# Editing a minibinder against an ascorbate-specific EIIA protein

The target, the ascorbate-specific PTS system EIIA component from Veillonellaceae: MLQDLLSEDNVSFHYPAESWEDVIRHGGQLMVEAGFTEPSYTEAMVEVVREMGPYIVLAPGLAMPHARPENGAKQVGTALVTLEKPLDFGSPDNDPVSVALFLCAPNKDEHIQLLTDIAMLFDDEEFLDAAVNFESIDDVQAFLAEHLSE

The starting design, a 91-residue minibinder: QELEELRAAKERRPIYSIARFLKYTLRDYGYPLIRRDFDRVLDILLENRGRFRSLAPMFIAALILFLRLAKKRERNGDDDDDDDFDDDDDD

The binder meets the site mainly with two helices. Helix 1 lies across the target's Y55, I56, L58, M64 and H66 and reaches H111. Helix 3 rests against the helical stretch from the target's I112 to F122. All structures here are computed rather than measured, so every effect on binding is a prediction.

## The faces of helices 1 and 3

Q: How would you characterise the binding outcome of F21H, F59M and I60M together?

A: Predicted binding is severely impaired. The binder's F21, on helix 1, starts against the target's Y55, I56, L58, M64 and H66. On helix 3, F59 covers the target's L58, L115, A119 and F122, and I60 meets T116 and A119. Polar histidine and flexible methionines may fill these largely nonpolar places poorly, but no reliable pose emerges and no single edit can be blamed.

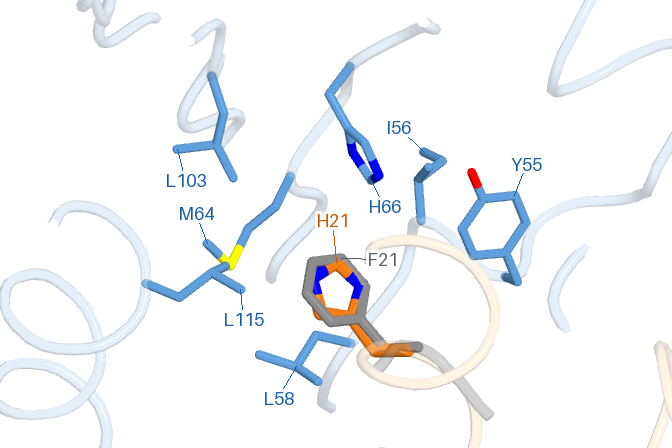
F21H, overlaid on the earlier pose, with the old side chain gray, the new one orange, and target residues including Y55, L58 and H66 blue. Only one of the repeated predictions is pictured each time, with dashes for its possible hydrogen bonds; the discussion ignores those that don't recur across predictions.

Q: Are F21L, D28Y and D87E positive, negative or null for affinity?

A: Strongly negative, the prediction says. Leucine removes the ring at binder position 21. Tyrosine replaces D28, which hydrogen-bonds to the target's Y55 and touches R68, with something much bulkier. The binder's D87, in the acidic tail, has no lasting contact to lose. The complex cannot be modelled with confidence, so the cause stays open.

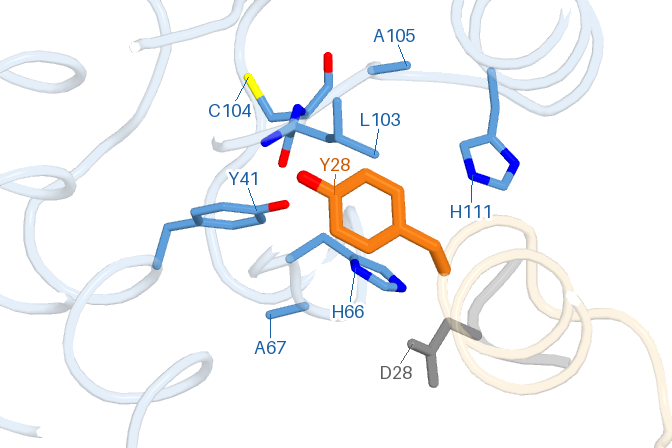
D28Y, overlaid on the earlier pose, near the target's H66, A67 and H111.

Q: What effect does A56I have on affinity?

A: Predicted affinity decreases sharply. The binder's A56, on helix 3, only grazes the target's A119, F122 and D123. Isoleucine packs against A119, M120 and D123, and its backbone hydrogen-bonds to D123. Despite some gains elsewhere, the binder's I60 loses both its partners and T25 loses its hydrogen bond to the target's H111. A side chain branched so near the backbone may shift how the helix sits.

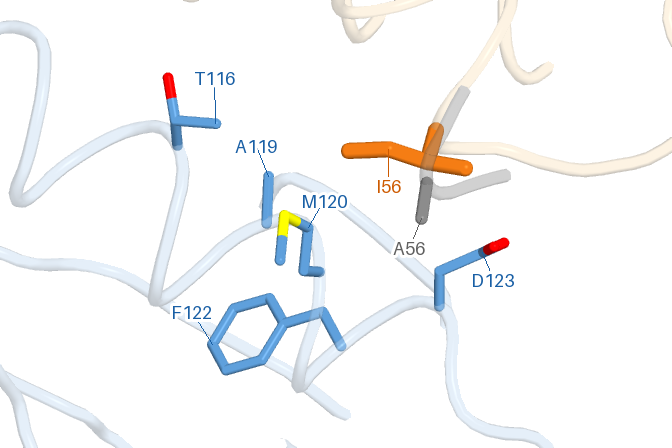
A56I beside the target's A119, M120, F122 and D123.

Q: Do F21I, L22M and L55P leave affinity intact?

A: No, predicted affinity drops steeply. Binder position 21 loses its ring, L22 has only a glancing contact with the target's L115, and L55 gives up the leucine that rests on the target's F122. Proline also removes a backbone hydrogen-bond donor at the start of helix 3. No dependable pose appears to separate these effects.

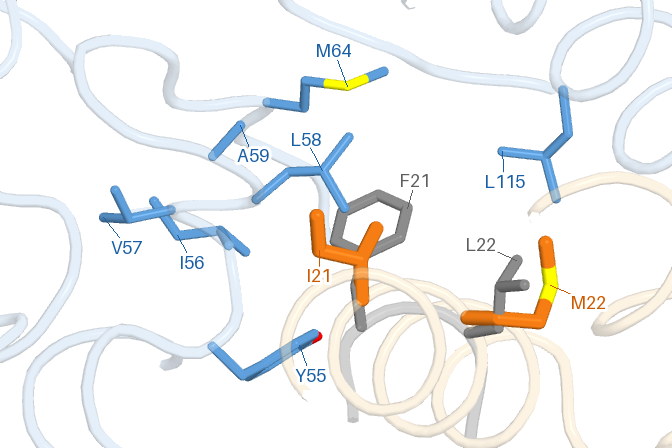
F21I and L22M, overlaid on the earlier pose, near the target's Y55, L58, M64 and L115.

Q: Do Y24A, F59I and L67F disrupt association with the target?

A: Yes, predicted association is badly disrupted. Alanine strips away the helix 1 ring that lies on the target's M52 and Y55. On helix 3, isoleucine shrinks position 59, while phenylalanine enlarges position 67 against the target's I112. Gaps and crowding are both plausible, but the modelled placement is too uncertain to tell.

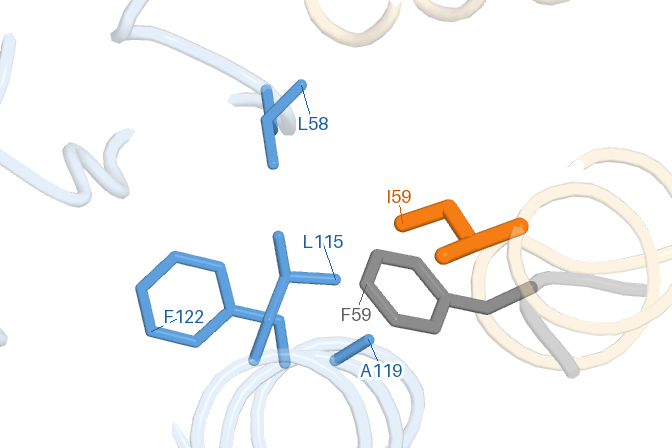
F59I with the target's L58, L115, A119 and F122.

## The acidic tail

Q: How does binding fare with D91Y?

A: Predicted binding is greatly impaired. The binder's terminal residue trades a charge for an aromatic ring, yet neither version holds a steady contact with the target. The contacts do not explain this result.

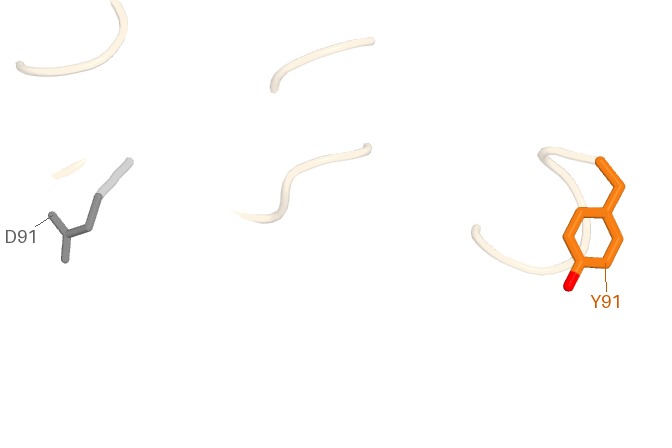
D91Y, with the old binder overlaid on the new pose and no target residue near enough to draw.

## Around the target's Y55 and F122

Q: Is Y24R positive, negative or null for affinity?

A: Negative, by prediction. Arginine at binder position 24 packs against the same target residues as tyrosine, M52 and Y55. It may cover them less snugly than the ring while earning no hydrogen bond in return, though the unchanged partners leave that uncertain.

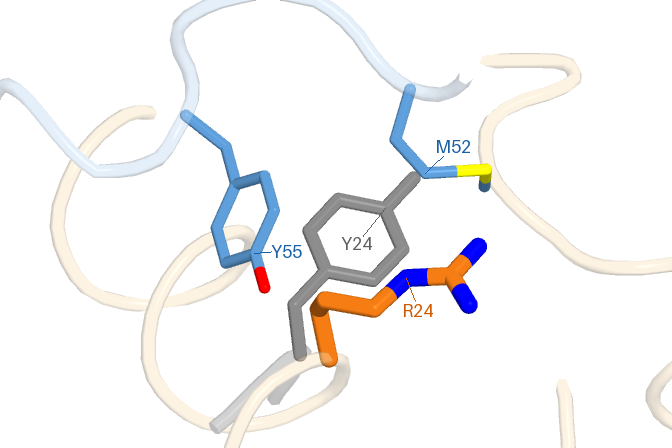
Y24R beside the target's M52 and Y55.

Q: What do Y24G, Y31R and A56P do to affinity?

A: Predicted affinity decreases heavily, and no trustworthy pose remains. Glycine removes the binder's side-chain contact with the target's M52 and Y55. Arginine puts a positive charge in the binder loop where Y31 leans on the target's positive K108. Proline constrains helix 3 near the target's F122. Any of these could contribute.

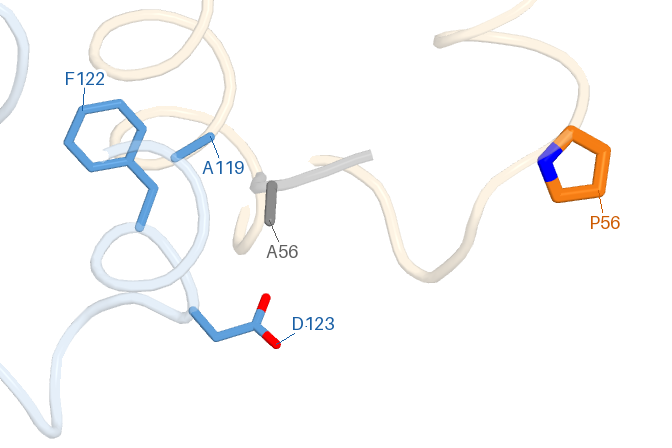
A56P, overlaid on the earlier pose, near the target's A119, F122 and D123.

Q: Does affinity survive D28Q, L55F and F59W intact?

A: No, predicted affinity drops. The binder's Q28 keeps the hydrogen bond to the target's Y55 and the contact with R68, and adds V48. Its F55 finds the target's L58, A119 and D123, but both F55 and W59 let go of F122. Although a salt bridge forms between the binder's R13 and the target's D93, T25 and Y29 lose hydrogen bonds to the target's H111 and A105. The larger rings may displace the binder, but no edit is isolated.

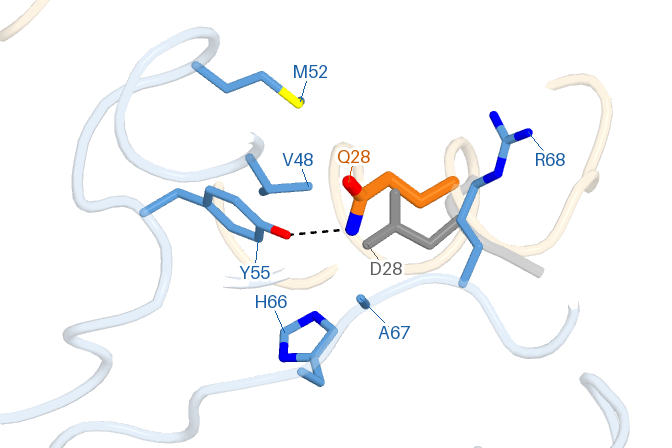
D28Q among the target's V48, Y55 and R68.

Q: Does A56K disrupt association?

A: No, predicted association is promoted, and this design becomes the running best. Where alanine merely brushes the target, the binder's K56 packs against M120, F122 and D123 and makes a backbone-to-backbone hydrogen bond with F122. Unlike isoleucine, lysine is unbranched, so it may reach along the surface without unseating the helix. Its charge could suit the target's acidic D123, although no salt bridge is seen.

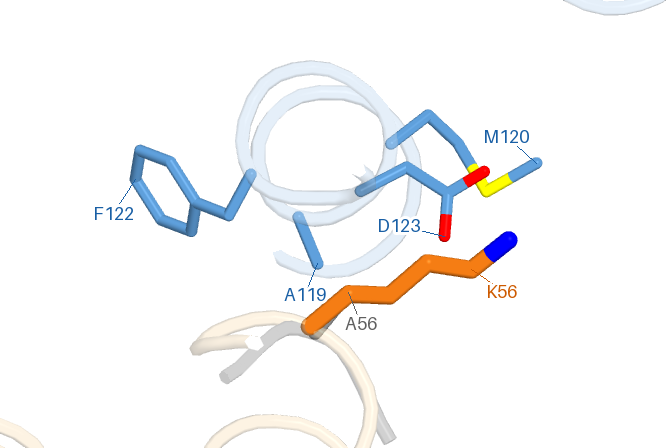
A56K beside the target's M120, F122 and D123.

## From the target's L58 to K108 and H111

Q: With A56K carried forward, how would you characterise binding after F21R, F59Y and E74Y?

A: Predicted binding is severely impaired, with no credible pose. Arginine brings charge to the binder position facing the target's I56, L58, M64 and H66. Tyrosine adds a hydroxyl at position 59, among nonpolar partners. E74, on helix 3, only just reaches the target's K108 in the running best. Burying polar groups is a likely cost, though the edits cannot be separated.

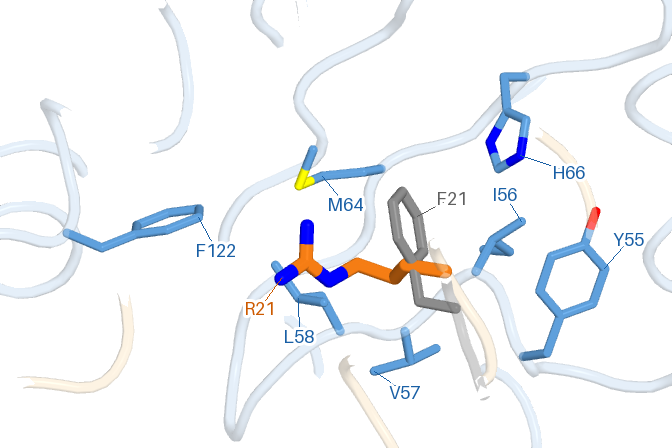
F21R, overlaid on the earlier pose, near the target's I56, L58, M64 and H66.

Q: Would you rate Y29F positive, negative or null for affinity?

A: Negative, in the modelled complex. The binder's Y29, on helix 1, hydrogen-bonds to the backbone of the target's A105 and packs against P69, A105, N107, K108 and H111. Phenylalanine loses that bond and touches only H111 and L115. The binder's T25 also lets go of the target's H111, and L63 of L115. The hydroxyl seems to hold the ring in place and steady its neighbours.

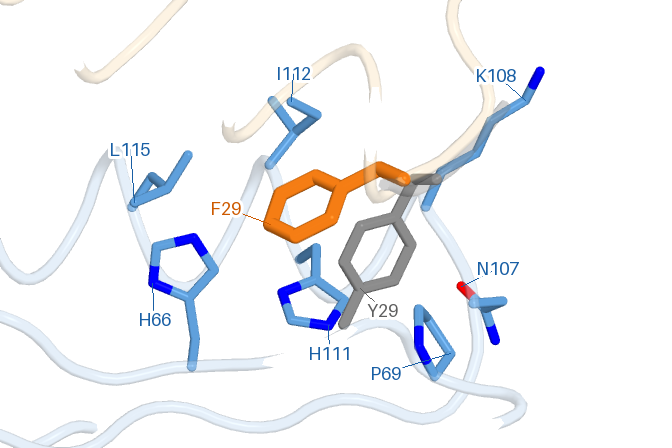
Y29F with the target's P69, N107, H111 and L115.

## Along helix 1 and its surroundings

Q: How do S17D, T25S and D28L affect affinity?

A: Predicted affinity increases, and all three edits join A56K in the running best. The binder's D17 keeps the hydrogen bond to the target's N94. S25 keeps those to the target's H66 and H111, though it no longer packs against H111. L28 gives up the bond to the target's Y55 and packs against A67 and R68, while the binder's I18 picks up the target's L58. Added nonpolar contact may outweigh the lost bond, but the credit is shared.

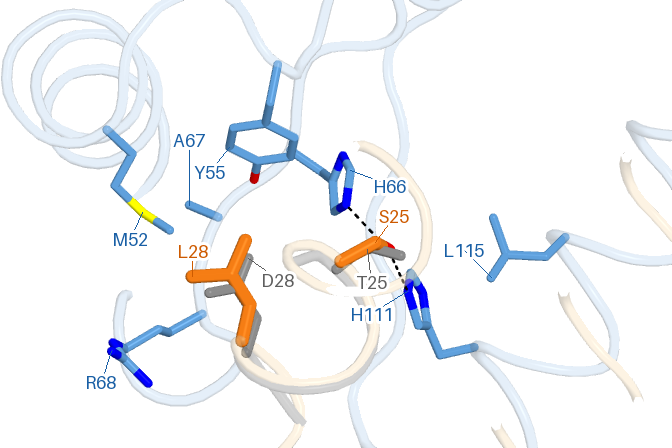
D28L and T25S near the target's H66, A67, R68 and H111.

Q: Does K23F leave affinity intact?

A: Yes, predicted affinity is about the same, and the edit is not kept. Neither lysine nor phenylalanine at binder position 23 holds a steady target contact, so the ring presumably has nothing to work on. The binder's I18 loses touch with the target's L58, at little apparent cost.

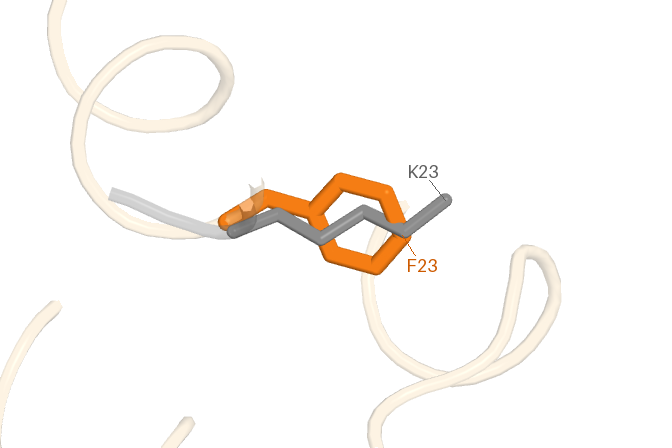
K23F, with no target residue close enough to draw.

Q: Do P14R, Y24K and M58F disrupt association?

A: No, predicted association is promoted, and all three are kept. Where P14 has no stable contact, the binder's R14 packs against the target's P60 and forms a salt bridge with E125. K24 stays on the target's Y55 and hydrogen-bonds to the backbone of M52, a bond that arginine here does not make. Binder position 58 has no steady target partner either way. Nearby, the binder's L55 gains a backbone bond to the target's F122 as S54 loses one, and F59 leaves the target's L58. The new polar contacts plausibly help, but no edit is tested alone.

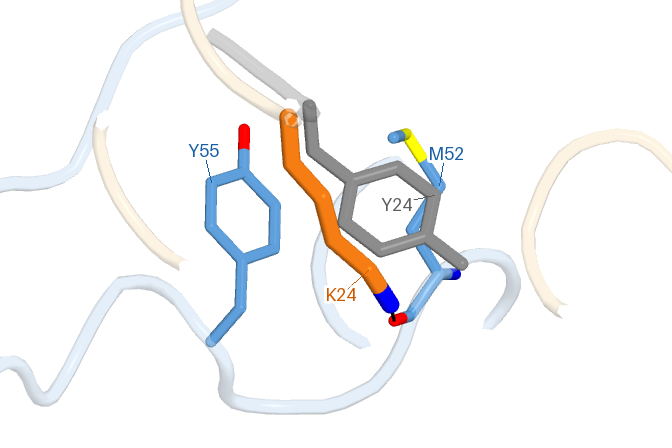
Y24K beside the target's M52 and Y55.

## What the target wants

The best design overall carries P14R, S17D, Y24K, T25S, D28L, A56K and M58F. It has a confidently modelled interface and is predicted to bind far better than the start.

Its sequence: QELEELRAAKERRRIYDIARFLKKSLRLYGYPLIRRDFDRVLDILLENRGRFRSLKPFFIAALILFLRLAKKRERNGDDDDDDDFDDDDDD

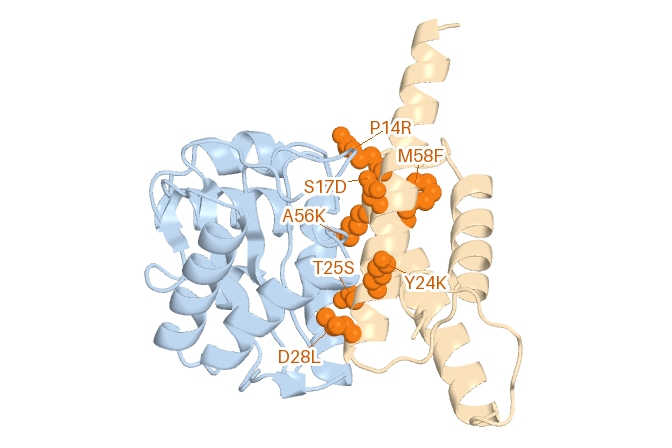
The whole final complex, with the target pale blue, the binder pale orange, and side chains that differ from the start as orange spheres.

The predictions favor a nonpolar centre: the binder's F21 against the target's Y55, I56, L58, M64 and H66, and F59, I60, L63 and L67 along the target's I112 to F122. Every design that replaces F21 or F59 fares worse, though always with other edits present.

Around that centre, they favor tyrosine at binder position 29, bonded to the target's A105 backbone, and a small hydroxyl side chain at 25 for the target's H66 and H111. At 56, they favor long, unbranched lysine beside the target's F122 and D123. Evidence from combined edits also supports leucine at 28, a hydrogen-bonding side chain at 17, lysine at 24, and arginine at 14 opposite the target's E125.

They disfavor isoleucine at binder position 56, arginine at 24, losing the hydroxyl at 29 and, for no visible reason, tyrosine at 91. Proline early in helix 3 and glycine or alanine at 24 are best treated with suspicion, although they appear only alongside other edits.